Biochemist: The target is an SH3 domain-containing protein from Oscillatoriales.

Target sequence: MPQPKIYPHIIPAILAAYTILSSAALANQPPPPDAKGRFYNIDWPTWRVVDRDPRGLNCRRGPGINHSIVTRLRLMTLLTPVTPRRLEVDKDGDPWMEVRLSNGGSCFISANTWYVMPSWEEQGRR

Starting binder: NEAAIAQAITNALKVILKGSPPEVQEEVMSELAKFMDDMEAKVKEKAKEAKGKGKEAKKEVERLGQRAILLRFSYFELLGALQ

Structure prediction before any mutation:
Amino acid sequence: MPQPKIYPHIIPAILAAYTILSSAALANQPPPPDAKGRFYNIDWPTWRVVDRDPRGLNCRRGPGINHSIVTRLRLMTLLTPVTPRRLEVDKDGDPWMEVRLSNGGSCFISANTWYVMPSWEEQGRR
Amino acid sequence: NEAAIAQAITNALKVILKGSPPEVQEEVMSELAKFMDDMEAKVKEKAKEAKGKGKEAKKEVERLGQRAILLRFSYFELLGALQ
């Protein structure tokens, strides 16, 4: 049975609502990135991998692409930054955040909205 | 406030989509992904057009970019909720 086509009308209405709401800021909102998508404020408890590259997001020993890869993180993986917040800037001025791994180690990912976004979802809920 | 309203819309969509059949969820999320990608492409195009232009043109590109980021955030929040 074909589905009703009500969803094509709902999507434009939702998107129109976003166009009128884009300028507001509130307390308890995730930290915004800058105009180039970079996160220099990572004071948020949970982050999510949004890198759609099927090979995954490289998580490295240090801040920058010249550091060896510790592991690759799959799309939608939830991440917790190390405590206290550890943000490092590489030689090109790009920010990297250190995240905890399930095995107790840590590694650095590029702190850019292309690769990672803050999330309201809590890690470990089951 | 506008961000709070946008978050409320995202949360309402989570409830609606979670109550929908999987094929409906996939269709809606596919359309949102396409719109997100189109919006990001439009921001890049507008940024090229604004090079060498005045302050108002660059400010419009910034506003469009902020909108695209909000849509991207909402998209991935919805996708995560449906997993």

Structural biologist: All structures and binding effects here are computed predictions, not experimental measurements.

Biochemist: What does Ala6Leu + Arg72Met do to the binder?

Structural biologist: Ala6, in helix 1, rests on target Tyr18. Arg72, in helix 3, hydrogen-bonds to the target backbone at Val50, Thr113 and Trp114 and lies against Trp114 and Met117. The mutant is predicted to bind far more weakly, with no reliable placement on the target. Methionine cannot make those hydrogen bonds, a likely cause, though Leu6 may contribute.

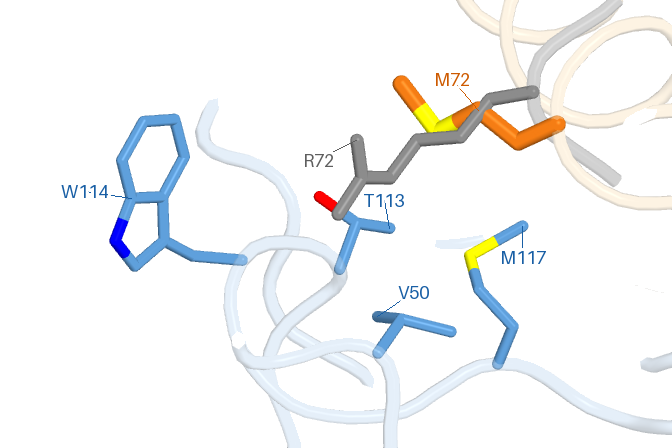
Arg72Met beside target Val50, Thr113, Trp114 and Met117, with the old side chain gray, the new one orange and target residues blue. The close-ups each come from a single predicted structure, whose polar contacts are dashed; the text goes by what most predictions agree on, which may be fewer bonds.

Biochemist: And Val24Glu?

Structural biologist: Val24, in helix 2, sits against target Tyr7. Predicted binding is essentially unchanged, so the starting design remains the incumbent, our best so far. Glu24 still meets Tyr7, suggesting a spot exposed enough to tolerate charge.

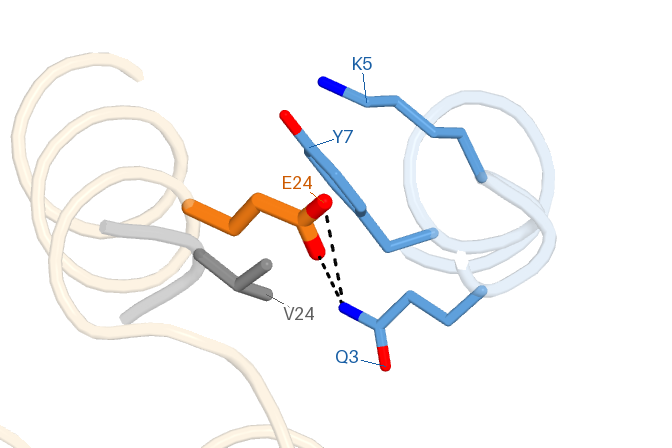
Val24Glu near target Gln3, Lys5 and Tyr7.

Biochemist: What about Glu27Asn + Arg67Met?

Structural biologist: Glu27, in helix 2, has no consistent contact, and Arg67, in helix 3, only grazes target Tyr18 and Thr19. The pair is computed to be neutral and is not kept. Neither new residue engages the target. Binder Glu2 and Glu31 leave target Leu21 and Ile11, apparently at little cost.

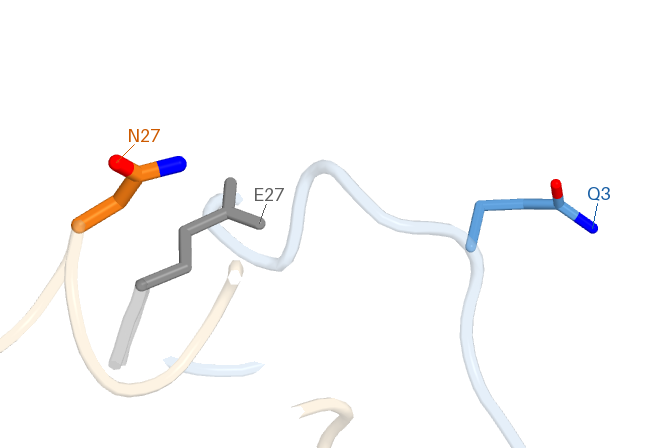
Glu27Asn near target Gln3.

Biochemist: How does Glu2Asp + Arg67Ser fare?

Structural biologist: Glu2, in helix 1, leans on target Leu21, while Arg67 has just that glancing contact. This mutant is expected to be a weaker binder. Asp2 finds no steady partner, although Ser67 hydrogen-bonds to the backbone of target Ser22. The binder shifts, trading contacts along helix 1 and losing Gln7's hydrogen bond to target Trp120. That rearrangement may be the cost, but neither swap can be singled out.

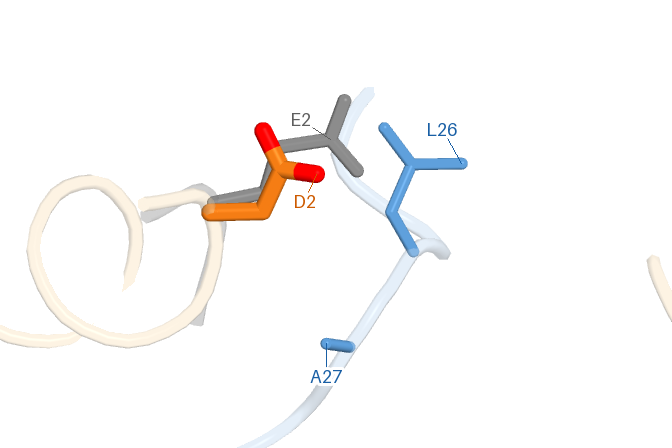
Glu2Asp near target Leu26 and Ala27, with the binders overlaid.

Biochemist: What happens with Asn1Phe + Ala6Val?

Structural biologist: Asn1, at the binder's tip, brushes target Ala24, and Ala6 rests on target Tyr18. Predicted binding stays about level, and the incumbent stands. Phe1 makes no lasting contact, while Val6 meets target Leu21 as the binder shifts. Helix 1 seems able to exchange one set of hydrophobic contacts for another.

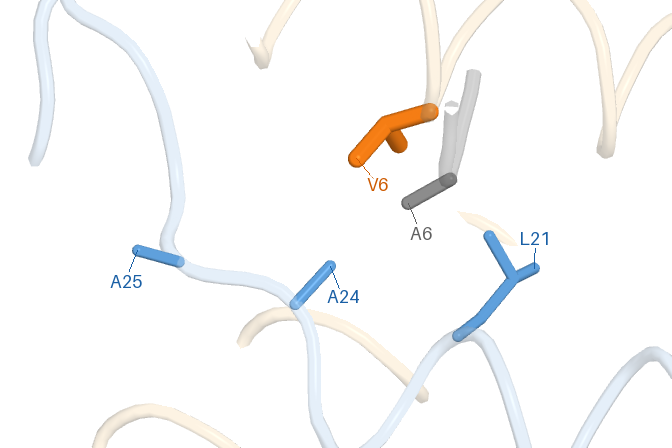
Ala6Val near target Leu21, Ala24 and Ala25, with the binders overlaid.

Biochemist: And Arg72Thr alone?

Structural biologist: Arg72 supplies the hydrogen bonds to the target backbone at Val50, Thr113 and Trp114. The swap is computed to be strongly unfavorable, leaving no credible bound arrangement. This isolates the position: threonine is polar, but presumably too short to reach the carbonyl oxygens that arginine's guanidinium group can engage.

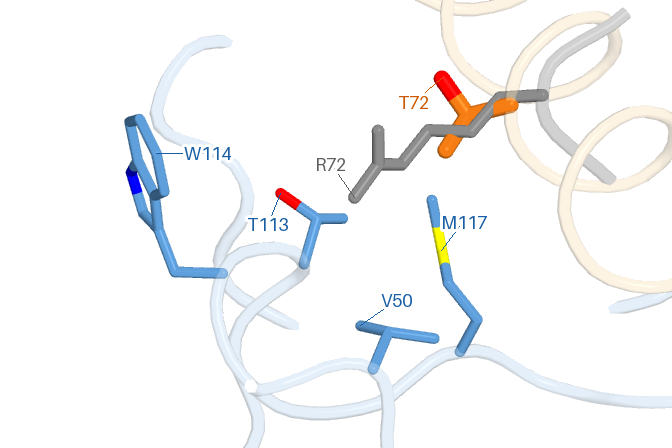
Arg72Thr beside target Val50, Thr113, Trp114 and Met117.

Biochemist: What comes of Arg63Lys + Glu77Val?

Structural biologist: Both are in helix 3. Arg63 has no regular partner, whereas Glu77 forms a salt bridge with target Arg48 and a hydrogen bond to target Ser119. Much weaker binding is predicted, and the complex is too uncertain to interpret. Valine can make neither interaction, so I suspect it more than the conservative lysine swap.

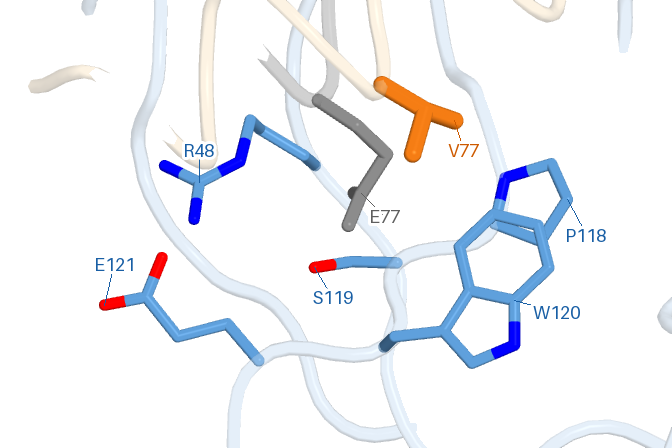
Glu77Val among target Arg48, Pro118, Ser119, Trp120 and Glu121.

Biochemist: Suppose we reverse a charge with Glu2Arg?

Structural biologist: Glu2 lies against target Leu21. The mutant is predicted to bind more weakly. Arg2 meets target Ala27 instead, the binder moves, and Gln7 again loses its hydrogen bond to target Trp120. Both replacements of Glu2 accompany this shift, so it may help position helix 1, though the contacts don't show how.

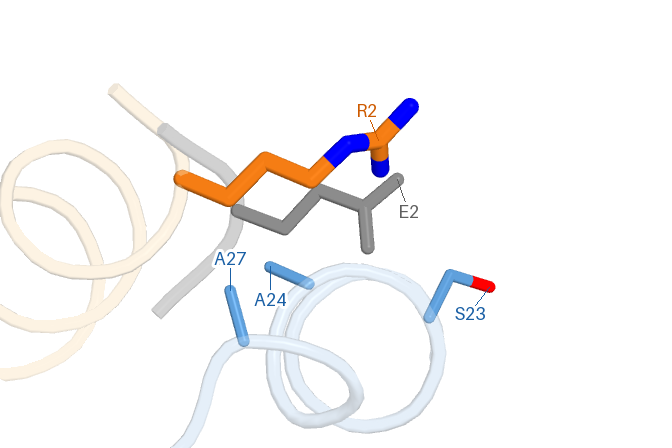
Glu2Arg near target Ser23, Ala24 and Ala27, with the binders overlaid.

Biochemist: What about Glu40Pro + Leu78Ile?

Structural biologist: Glu40, in helix 2, scarcely reaches target Trp114, and Leu78, in helix 3, has no stable contact. This mutant is predicted to bind more tightly and becomes the incumbent, carrying both swaps forward. Pro40 settles against Trp114, Ile78 stays off the target, and binder Arg72 no longer crowds the like-charged target Arg52. Proline often strains a helix, but its ring suits an aromatic face. That may explain the gain, although the swaps are not separated.

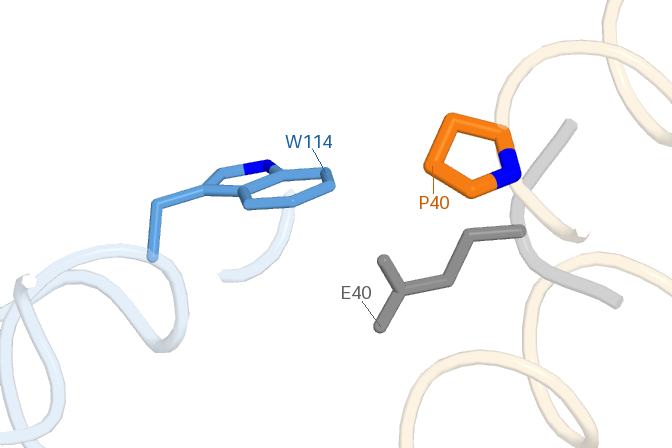
Glu40Pro beside target Trp114.

Biochemist: How about Tyr75Trp + Phe76Tyr?

Structural biologist: In helix 3, Tyr75 skims target Arg52, while Phe76 nestles against target Val50, Arg52 and Met76. A weaker binder is expected. Trp75 only brushes target Tyr18, and Tyr76 keeps just Val50. The binder shifts, breaking Asp37's salt bridge to target Arg52 and Arg72's hydrogen bond to target Trp114. The added bulk or hydroxyl may fit this patch poorly.

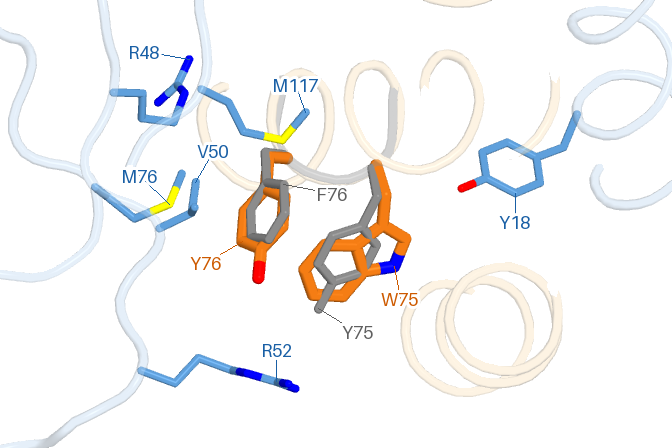
Tyr75Trp + Phe76Tyr near target Tyr18, Arg48, Val50, Arg52 and Met76, with the binders overlaid.

Biochemist: And Tyr75Phe + Glu77Ala?

Structural biologist: Tyr75 is marginal to the interface, and Glu77 pairs with target Arg48 and Ser119. The combination is computed to be very unfavorable, with no dependable binding geometry. Both mutants lacking Glu77 behave this way, which points to its carboxylate, though each carries another swap.

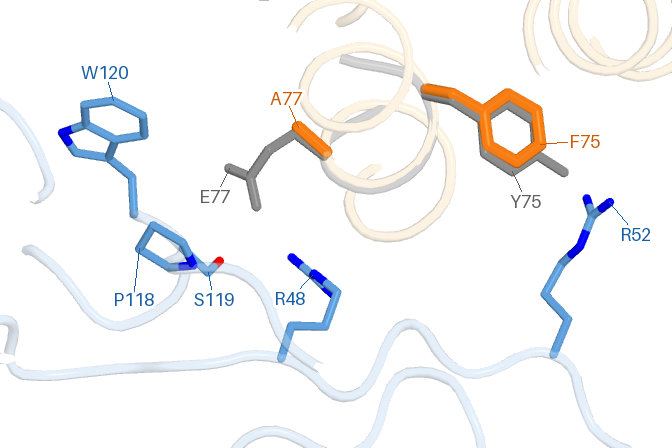
Tyr75Phe + Glu77Ala near target Arg48, Arg52, Ser119 and Trp120, with the binders overlaid.

Biochemist: What does Arg72Leu + Gln83Phe give?

Structural biologist: Arg72 bonds to the target backbone and lies along target Trp114 and Met117; Gln83, at the binder's end, just grazes target Met76. The mutant is expected to be a much weaker binder, and its position on the target is unresolved. Leucine offers hydrophobic surface but no side-chain hydrogen bonds, which probably suffices as an explanation, whatever Phe83 does.

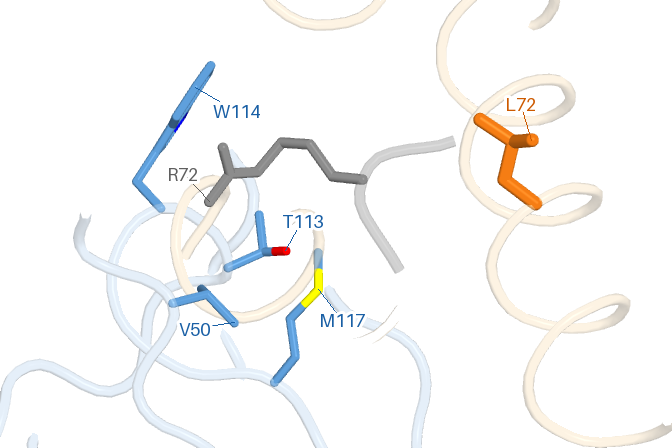
Arg72Leu beside target Val50, Thr113, Trp114 and Met117, with the binders overlaid.

Biochemist: What about Asp37Arg?

Structural biologist: Asp37, in helix 2, forms a salt bridge with target Arg52. Predicted binding is far weaker, and no convincing complex emerges. The swap likely turns attraction into repulsion, in a region that already holds binder Arg72.

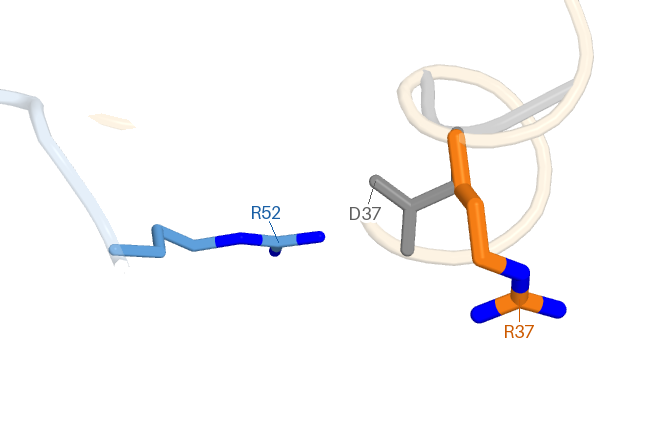
Asp37Arg beside target Arg52, with the binders overlaid.

Biochemist: And Phe73Trp?

Structural biologist: Phe73, in helix 3, rests on target Met117. The mutant is predicted to bind far more tightly, so it becomes the incumbent, adding Trp73 to Pro40 and Ile78. The binder shifts, and Trp73 keeps Met117, reaches target Trp120 and hydrogen-bonds to the backbone of target Pro118. The indole probably helps through both its broader surface and its NH donor, which phenylalanine lacks.

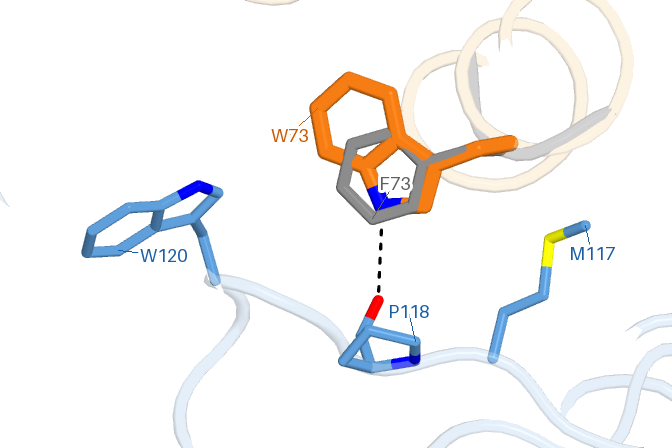
Phe73Trp beside target Met117, Pro118 and Trp120, with the binders overlaid.

Biochemist: How does Ala3Gly + Ile69Val compare?

Structural biologist: Ala3, in helix 1, lightly touches target Gln29, and Ile69, in helix 3, fits against target Pro33 and Thr113. The pair is computed to be highly unfavorable. Gly3 grazes target Leu26, and Val69 keeps Pro33 but loses Thr113. The binder moves, and Arg72 comes off target Met117, despite new contacts along helix 1. Valine may leave a gap, or glycine may loosen its helix.

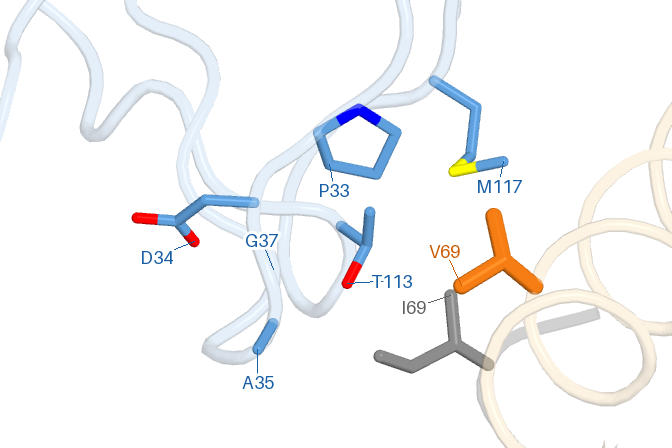
Ile69Val near target Pro33, Asp34, Ala35, Thr113 and Met117.

Biochemist: What happens with Phe76Met?

Structural biologist: Binder Phe76 lies against target Val50, Arg52 and Met76. This mutant is expected to be a far weaker binder. The new methionine retains target Val50 and Met76 but misses Arg52, and as the binder shifts, Trp73 loses its hydrogen bond to target Pro118. Tyrosine here also misses Arg52, so the particular fit of a plain phenyl ring seems to matter.

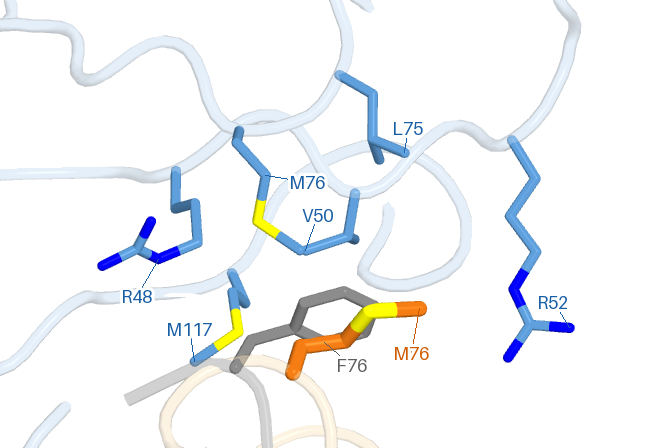
Phe76Met among target Arg48, Val50, Arg52, Leu75 and Met76.

Biochemist: And Ile9Glu + Arg72Val?

Structural biologist: Ile9, in helix 1, has no steady contact in the incumbent, while Arg72 still bonds to the target backbone at Val50, Thr113 and Trp114. The mutant is predicted to bind much more weakly, without a trustworthy docked structure. Like the other replacements at 72, valine presumably cannot stand in for the guanidinium group. Glu9's share is unknown.

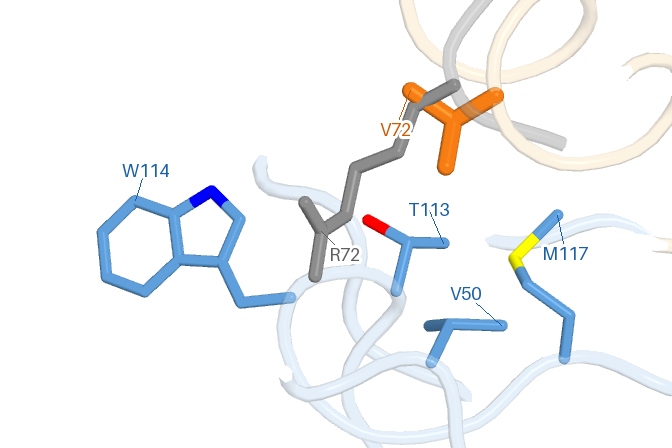
Arg72Val beside target Val50, Thr113, Trp114 and Met117.

Biochemist: Which design comes out best overall?

Structural biologist: The one carrying Glu40Pro + Phe73Trp + Leu78Ile. It is predicted to bind far more tightly than the start, with a confidently modelled interface.

Final binder: NEAAIAQAITNALKVILKGSPPEVQEEVMSELAKFMDDMPAKVKEKAKEAKGKGKEAKKEVERLGQRAILLRWSYFEILGALQ

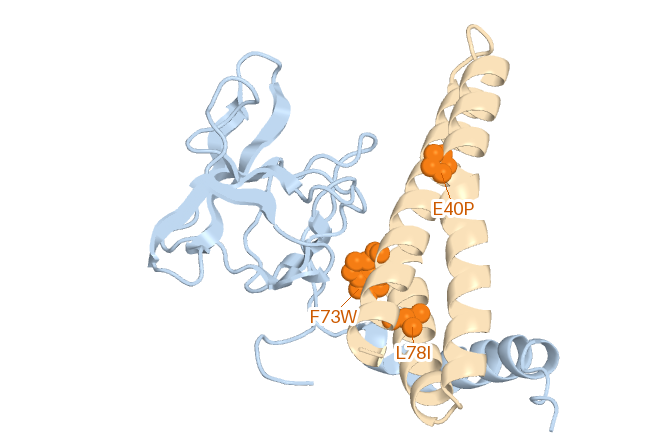
The final complex, with the target pale blue, the binder pale orange and side chains that differ from the start as orange spheres.

Biochemist: So what does this target want from a binder?

Structural biologist: The predictions favor an interface centered on binder helix 3. They call for arginine at 72 to hydrogen-bond to the target backbone at Val50, Thr113 and Trp114, and tryptophan at 73 to cover target Met117 and Trp120 while bonding to Pro118. Phenylalanine at 76 suits the target's Val50, Arg52 and Met76 patch. Acidic side chains complement the target's arginines: Asp37 for Arg52 and, on less direct evidence, Glu77 for Arg48. Ile69 and the Pro40 and Ile78 pair are worth keeping, though their individual roles are unproven.

Binder positions 24 and 27 look tolerant, and helix 1 has some freedom in its hydrophobic contacts, although Glu2 is best left alone. The predictions argue against replacing Arg72 with a short or nonpolar residue, putting positive charge at 37, removing the carboxylate at 77, or trading the phenyl ring at 76 for a flexible chain.